Side-chain choices in a nanobody against a rhodanese domain

The chemical problem at this site is to fit a mixed surface, where nonpolar side chains lie among amides, hydroxyls, carboxylates and exposed backbone. A binder has to cover the greasy parts while replacing the hydrogen bonds that polar groups would otherwise make with water. The target is a bacterial rhodanese domain-containing protein, and the binder is a 118-residue nanobody. All structures here are predicted, and every binding outcome is computed from them rather than measured.

Target sequence: MIKTAGELIAEAQTQINCVDLVSAKTLYENAENPVIIDVREAKNAEKSKLKDSINISRGLIEMKIAKHCPDSETLILTHCGGGGRASLAALTLQKMGYTNVHAITATFDDIKNAFG

Starting nanobody: QVQLVESGGGLVQPGGSLRLSCAASGFTLSDYLMIWVRQAPGKGPEWIAYILKVVAKIRDDSTKGRFTISRDNAKNTLYLQMTSLKPEDTALYYCAREGGSKEPFAYRGPGTQVTVSS

Folding the sequences together gives this model.
Amino acid sequence: MIKTAGELIAEAQTQINCVDLVSAKTLYENAENPVIIDVREAKNAEKSKLKDSINISRGLIEMKIAKHCPDSETLILTHCGGGGRASLAALTLQKMGYTNVHAITATFDDIKNAFG
Amino acid sequence: QVQLVESGGGLVQPGGSLRLSCAASGFTLSDYLMIWVRQAPGKGPEWIAYILKVVAKIRDDSTKGRFTISRDNAKNTLYLQMTSLKPEDTALYYCAREGGSKEPFAYRGPGTQVTVSS
Repeated sequence: MIKTAGELIAEAQTQINCVDLVSAKTLYENAENPVIIDVREAKNAEKSKLKDSINISRGLIEMKIAKHCPDSETLILTHCGGGGRASLAALTLQKMGYTNVHAITATFDDIKNAFG
Repeated sequence: QVQLVESGGGLVQPGGSLRLSCAASGFTLSDYLMIWVRQAPGKGPEWIAYILKVVAKIRDDSTKGRFTISRDNAKNTLYLQMTSLKPEDTALYYCAREGGSKEPFAYRGPGTQVTVSS
């Protein structure tokens, strides 16, 4: 039996830190060196992205994240368009040994409005 | 409905240890960002530690290695274990919940006083 994307995302969300917009903003504002990873495809980020975010498509997270986040304790906030890919990326980052990863489950539009 | 009540503070000599508790009711602790904040006389609030489902972090460099945040989900209780206490750790310690509200730090307890003195 093949799992749906929604089932896989729901499973990931039981194993990771999901944060709403208020919690994400509080974490970001109170961290010394926070990192926001936009896991959408590059074309979406080229049209509109958070000023200080780093775009790494979900499918490339494992290959590219160490260059941006060499410290396993760095606060990492993942986002995408609606939280699904961000959740999958967060689980992957935890499996890699990152200890401070949070997936933002809000929409990109809401995140953009809150973070600028 | 949402309530946070801290305990475990008191007077302790330098070098001593205390374990603070934060009993939560009206919500499930592990679903929210929970933080410990301290406020010393004449100073602003200082966010020292936070915990979520799979993350626990001590934020403040001066307490790193001396303080540990944890929780017991069965008791719906948050803890702050403090060791090697110093006079500069003297403060009102309170826990707070983030999320589930439009306002940051909307839910906090009244705090428990920690006094480190000879």

Numbering runs sequentially along each chain, with no antibody scheme. Target residues are always identified as such, and all others belong to the nanobody. At the start, its CDR2 loop lies against target Ile16 and Asn17, while CDR1, CDR3 and part of the framework meet the target helix running from Val22 to Asn30. Each design is compared with its parent, the best design up to that point.

Is the nanobody a worse binder after Asp31→Asn + Lys57→Ile?

Result: Yes, it is predicted to bind far worse. In the parent, Asp31 in CDR1 has no lasting contact, while Lys57 in CDR2 forms a salt bridge with target Glu73, hydrogen-bonds to target Thr99 and rests against target Asn100. The variant cannot be placed reliably. Isoleucine can make neither polar interaction, a plausible cost, but the two substitutions are not separated here.

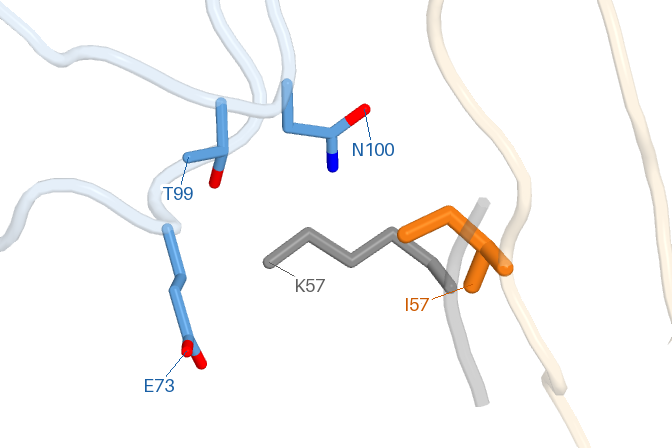
Lys57→Ile, with the old side chain in gray, the new one in orange, and target Glu73, Thr99 and Asn100 in blue. These views use one predicted model apiece and draw its polar contacts as dashes; the discussion ignores those that don't recur across predictions.

Does Lys102→Tyr favor binding or disfavor it?

Result: It strongly disfavors it in the prediction. Lys102 in CDR3 only grazes target Val22, yet the tyrosine variant has no dependable binding orientation. So slight a contact does not explain the loss.

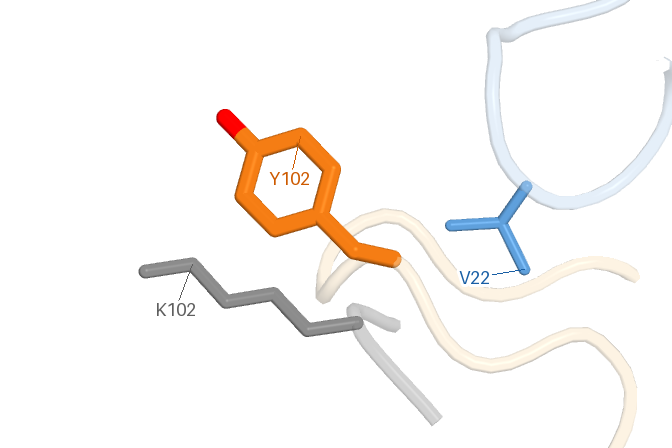
Lys102→Tyr beside target Val22.

Would Lys57→Arg make the binder better?

Result: Probably, yes; predicted binding improves. Arginine keeps the salt bridge to target Glu73 and the packing against target Asn100. The hydrogen bond to target Thr99 goes, as does the contact between Val55 and target Asn100. The longer side chain and broad guanidinium group may meet the carboxylate more comfortably, though the contacts alone do not show a gain. This design becomes the parent.

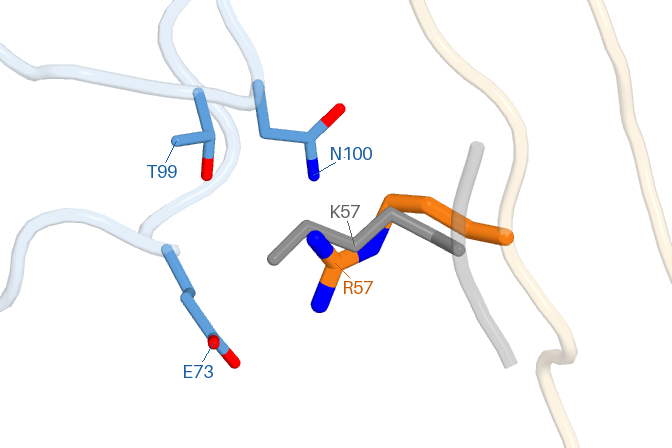
Lys57→Arg with target Glu73, Thr99 and Asn100.

With Tyr50→Leu + Lys102→Glu, would the binder hold the target more firmly?

Result: No, it is expected to hold far less firmly. Tyr50 in CDR2 lies against target Leu27 and hydrogen-bonds to target Asn100, while Lys102 skims target Val22. The pair removes a phenol ring and reverses a charge, leaving no credible bound arrangement. Either change could be responsible.

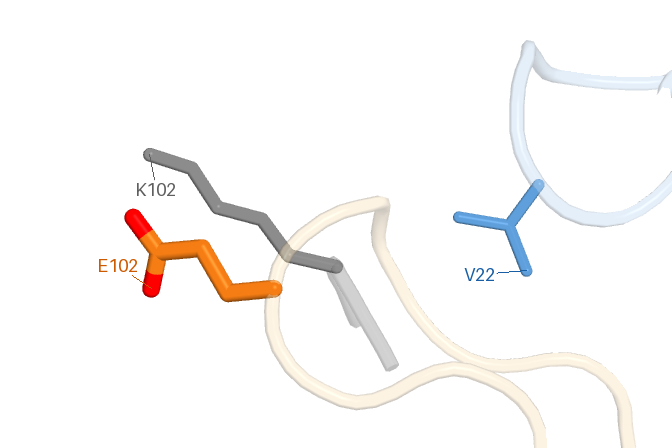
Lys102→Glu near target Val22, with the variant overlaid on the parent's pose.

Does Glu103→Trp tend to improve binding or spoil it?

Result: It is predicted to spoil it badly. Glu103 in CDR3 makes only glancing contact with target Val22, and with tryptophan the nanobody's placement becomes uncertain. Trading a carboxylate for a bulky indole might disturb the loop, but the contacts give no clear reason.

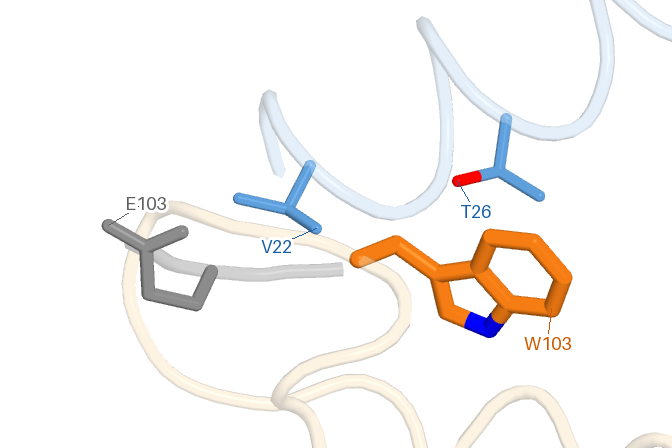
Glu103→Trp near target Val22 and Thr26, superimposed on the parent's pose.

Is Tyr50→Leu alone an improvement or a regression over the parent?

Result: A large regression in computed binding, with no well-defined complex. Leucine is still hydrophobic, but it lacks the flat ring that meets target Leu27 and the hydroxyl suited to target Asn100. This substitution is enough to cause a heavy loss even with Lys102 in place.

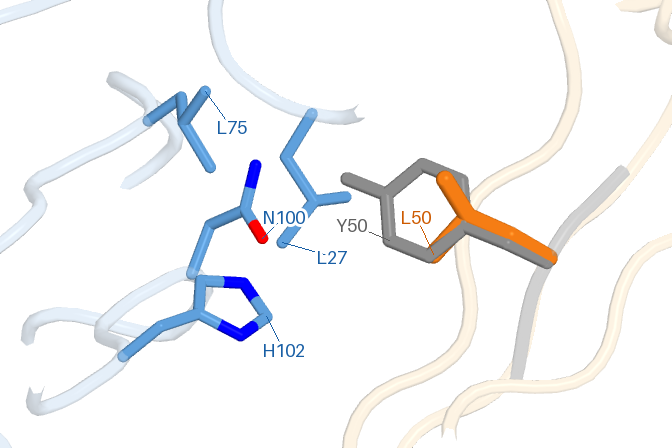
Tyr50→Leu laid onto the parent's pose, with target Leu27, Leu75, Asn100 and His102.

Is the nanobody a worse binder than the parent after Val54→Thr + Arg57→Lys?

Result: Yes, far worse by prediction. Val54 in CDR2 nestles against target Ile16, and its backbone hydrogen-bonds to target Asn17; Arg57 pairs with target Glu73. The variant has no trustworthy placement. Since Lys57 simply restores the starting residue, which also makes that salt bridge, suspicion falls on threonine, which puts a hydroxyl where valine offers a methyl, though its effect is not isolated.

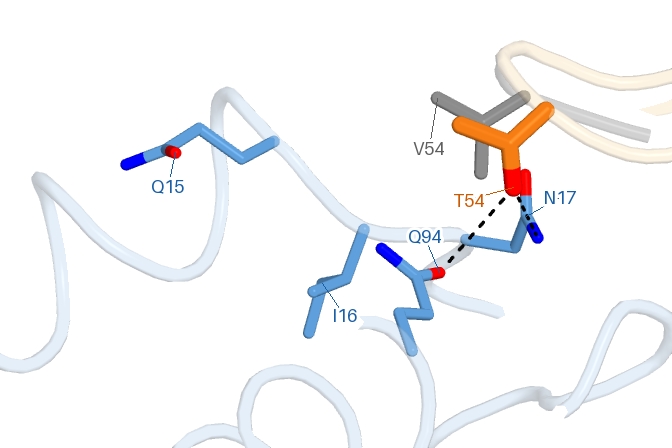
Val54→Thr with target Gln15, Ile16, Asn17 and Gln94.

Is binding favored or disfavored by Pro104→Trp?

Result: Modelled binding is heavily disfavored. Pro104 in CDR3 just brushes target Val22 and Thr26, and the variant's contacts cannot be assigned. Proline restricts the backbone, so its value may lie in shaping the loop; alternatively, the indole may not fit.

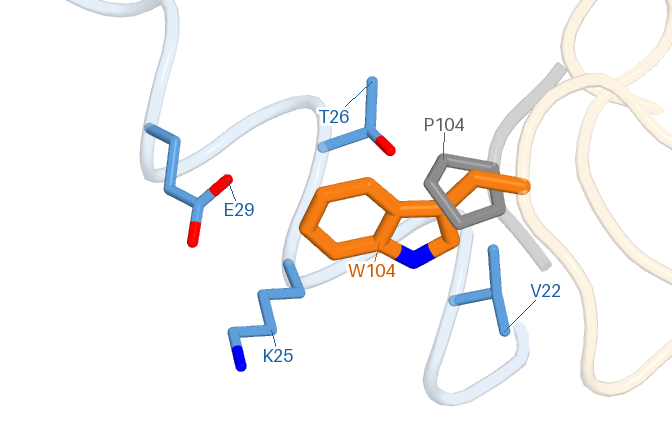
Pro104→Trp with target Val22, Lys25, Thr26 and Glu29.

Would Tyr50→Thr + Ser101→Trp make a better binder?

Result: Probably not; the prediction looks much worse and gives no settled complex. Threonine is likely too short to reach both target Leu27 and target Asn100 as tyrosine does. Ser101 in CDR3 hardly meets target Val22, and the effect of enlarging it cannot be read separately.

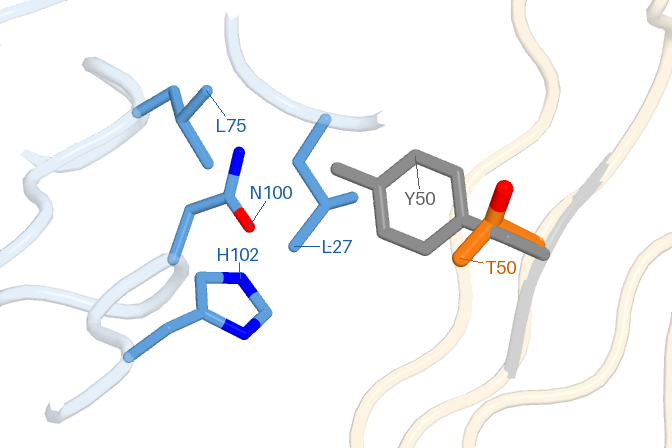
Tyr50→Thr overlaid on the parent's pose, near target Leu27 and Asn100.

Given Tyr50→Trp + Val55→Thr, would the nanobody grip the target more firmly?

Result: No, its predicted grip is far weaker, and its position is unresolved. Tryptophan stays aromatic but is larger and lacks tyrosine's hydroxyl for target Asn100. Threonine adds polarity where Val55 in CDR2 leans on target Asn17. The loss could come from either or both.

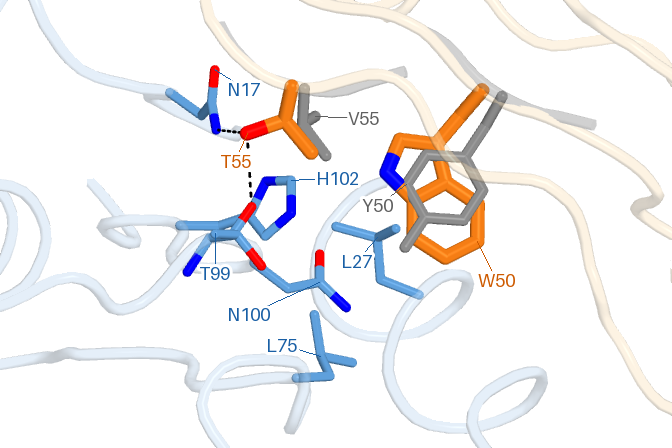
Tyr50→Trp + Val55→Thr with target Asn17, Leu27, Asn100 and His102.

Does Leu33→Asn tend to improve or spoil binding to the target?

Result: It severely spoils computed binding. Leu33 in CDR1 sits against Ser23 and Leu27 on the target helix, and the asparagine variant finds no convincing fit. A polar amide probably pays to shed its water without replacing the leucine-to-leucine packing.

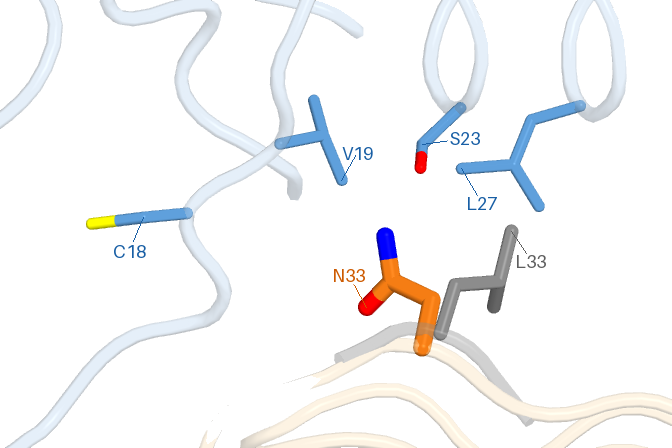
Leu33→Asn placed on the parent's pose, with target Cys18, Val19, Ser23 and Leu27.

In terms of binding, is Val54→Asn an improvement or a regression?

Result: A steep predicted regression. Valine's contacts with target Ile16 and Asn17 give way to an uncertain arrangement. Together with the threonine design, this suggests that target Ile16 needs a nonpolar neighbor, which may also help keep the backbone hydrogen bond aligned.

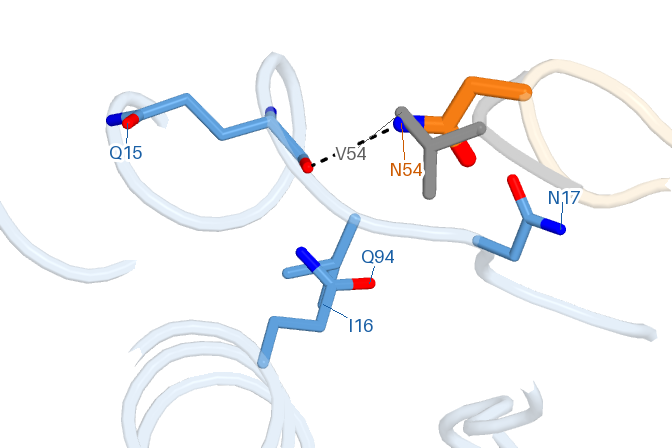
Val54→Asn beside target Ile16 and Asn17.

Does Tyr50→Arg leave a worse binder than the parent?

Result: Yes, it is expected to bind much worse, and no reliable complex emerges. Arginine can donate hydrogen bonds, but its flexible, charged chain is probably a poor stand-in for a ring against target Leu27. The position seems to need tyrosine's particular combination of shape and hydroxyl.

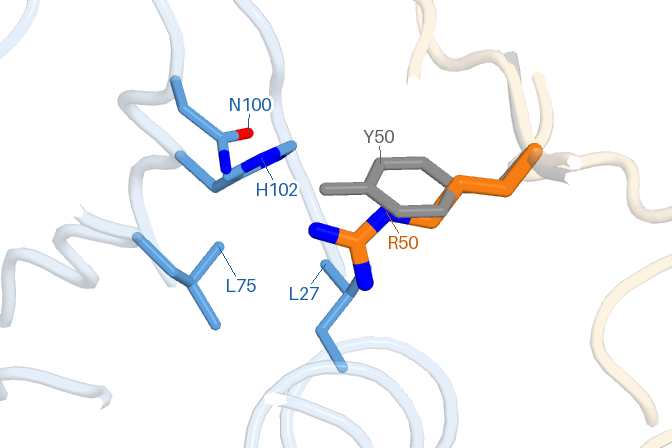
Tyr50→Arg superimposed on the parent's pose, with target Leu27, Leu75, Asn100 and His102.

Does Glu98→Val favor binding or disfavor it?

Result: It favors predicted binding. In the parent, Glu98 in CDR3 lies against target Ser23 and Thr26 and hydrogen-bonds to the latter. Valine gives up that bond but extends the packing to target Val22. Its backbone now hydrogen-bonds to target Ser23, while that of Gly99 no longer does. A compact nonpolar group plausibly suits this helix face better than a carboxylate that must be partly stripped of water. Val98 joins Arg57 in the new parent.

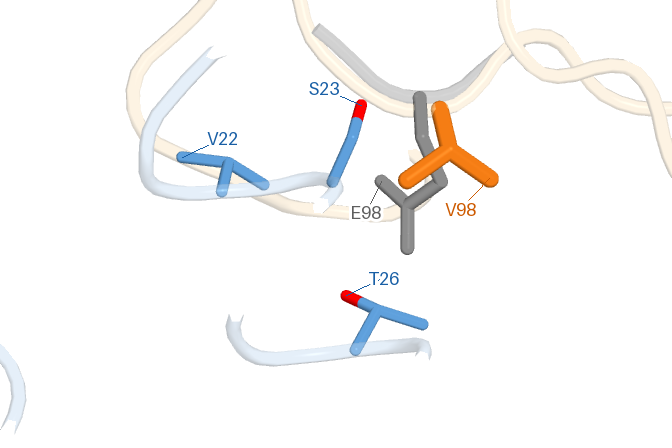
Glu98→Val with target Val22, Ser23 and Thr26.

Would Arg57→Asn improve the binder?

Result: Probably not; modelled binding looks far worse. The salt bridge to target Glu73 disappears, and the shorter, neutral asparagine scarcely reaches target Asn100. Nearby, Lys53 loses its packing against target Thr14. Both reach and positive charge appear to matter at position 57.

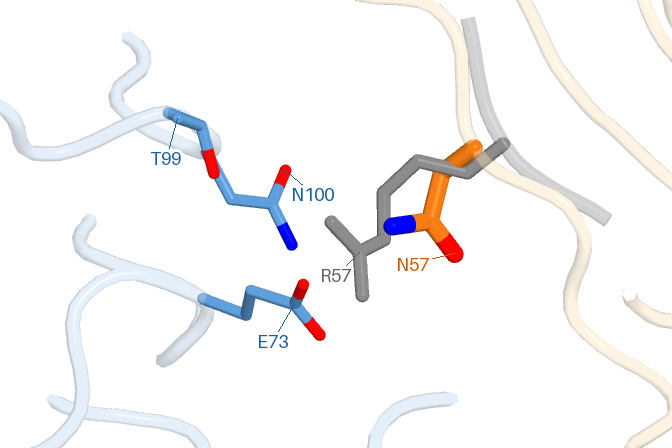
Arg57→Asn with target Glu73, Thr99 and Asn100.

With Lys102→Trp, would the binder hold on more firmly?

Result: No, it is predicted to hold about as firmly as before, and the parent keeps lysine. Both side chains only graze target Val22, consistent with a peripheral position. Tyrosine's poor showing in an earlier parent therefore cannot be read as a general intolerance of aromatic rings here, and it remains unexplained.

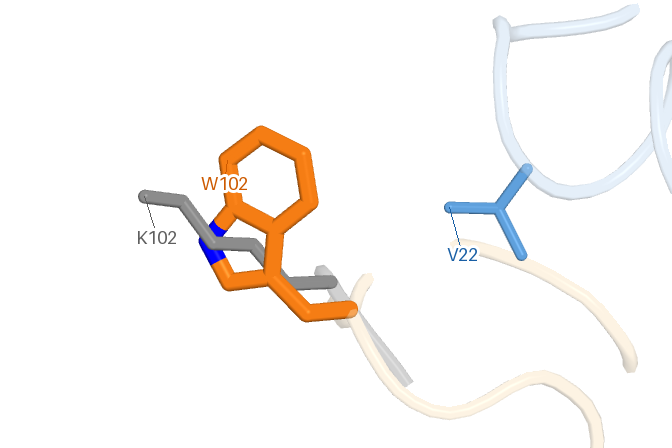
Lys102→Trp beside target Val22.

Does Leu33→Glu + Tyr50→Arg tend to improve binding or spoil it?

Result: It spoils predicted binding by a wide margin, leaving the nanobody's position in doubt. In the parent, Leu33 and Tyr50 both cover target Leu27, so the pair brings charged groups to a nonpolar surface. Tyr50→Arg is already damaging alone in an earlier parent, and an opposite charge at position 33 does not rescue it.

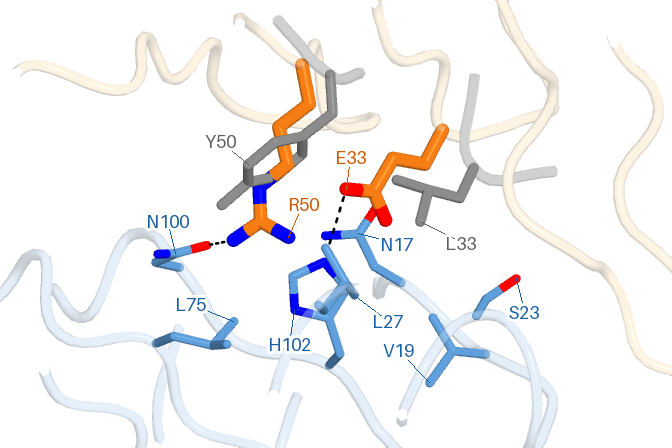
Leu33→Glu + Tyr50→Arg with target Val19, Ser23, Leu27 and Asn100.

Is the Leu52→Ile variant an improvement or a regression over the parent?

Result: A large regression in modelled binding. Either side chain at this CDR2 position rests on target Asn17. Elsewhere, Val55 gains contact with target His102 and Lys53 loses contact with target Thr14. Branching closer to the backbone may shift the loop, although these modest changes do not account for the size of the drop.

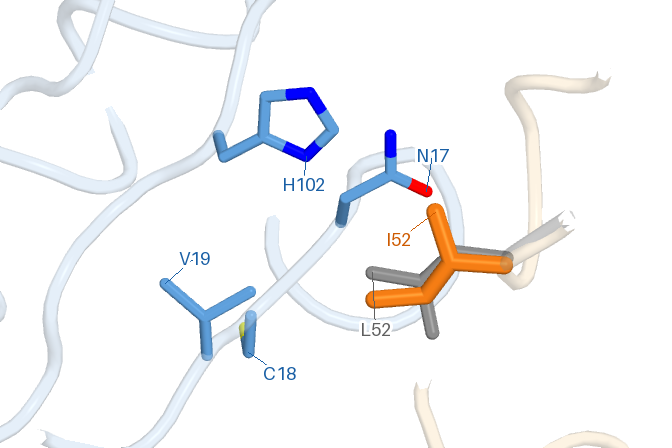
Leu52→Ile with target Asn17, Cys18, Val19 and His102.

Is the nanobody a worse binder than the parent after Asp31→Asn + Leu52→Gln?

Result: No, it is predicted to bind better. Gln52 keeps the packing against target Asn17 and adds a hydrogen bond to the backbone of target Cys18. Like leucine, glutamine is unbranched next to its own backbone, and its amide offers the target strand a polar partner. Asn31 lightly touches target Cys18, where aspartate has no lasting contact. The new hydrogen bond is an attractive explanation, but neither substitution is tested alone. Both are carried forward.

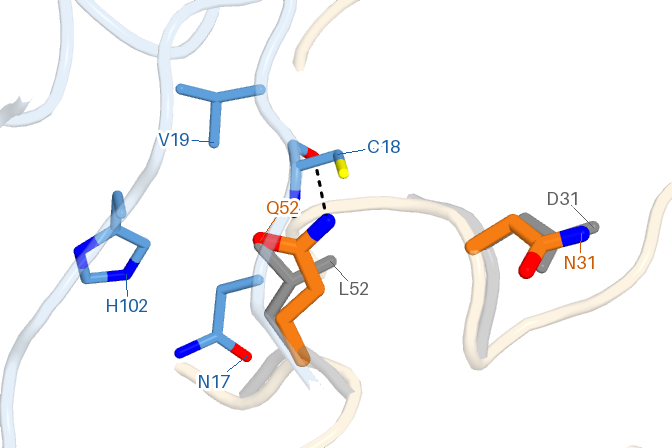
Asp31→Asn + Leu52→Gln with target Asn17, Cys18, Val19 and His102.

The best design overall carries Asp31→Asn + Leu52→Gln + Lys57→Arg + Glu98→Val. It is predicted to bind far better than the starting nanobody, and its interface is modelled with confidence.

Final nanobody: QVQLVESGGGLVQPGGSLRLSCAASGFTLSNYLMIWVRQAPGKGPEWIAYIQKVVARIRDDSTKGRFTISRDNAKNTLYLQMTSLKPEDTALYYCARVGGSKEPFAYRGPGTQVTVSS

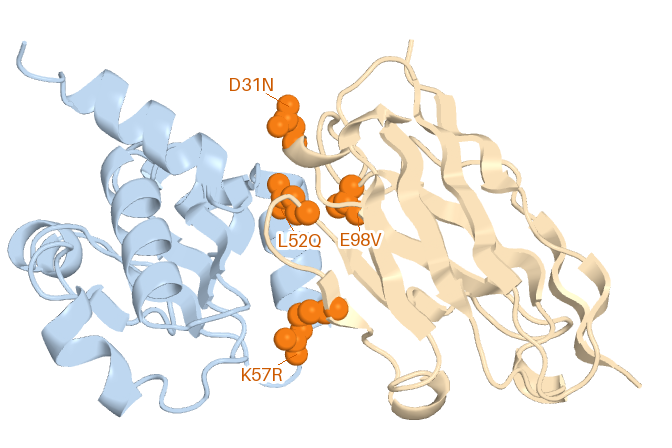
The whole final complex, with the target in pale blue, the nanobody in pale orange and the side chains that differ from the start as orange spheres.

Along the target helix, the predictions favor mostly nonpolar cover: Leu33 and Tyr50 over target Leu27, and a compact valine at 98 against target Ser23 and Thr26, with Trp47, Pro104 and Phe105 alongside. Tyr50 also supplies a hydroxyl for target Asn100. At the target strand, they favor a CDR2 loop whose backbone at 53 and 54 hydrogen-bonds to target Asn17, with nonpolar Val54 on target Ile16 and, in company with Asn31, a glutamine at 52 reaching the backbone of target Cys18. Target Glu73 calls for a long, positive side chain at 57, preferably arginine.

The same predictions argue against replacing Tyr50, putting polar groups at 33 or 54, using isoleucine at 52, shortening and neutralizing 57, or placing tryptophan at 103 or 104. Position 102 shows no gain from any substitution tried.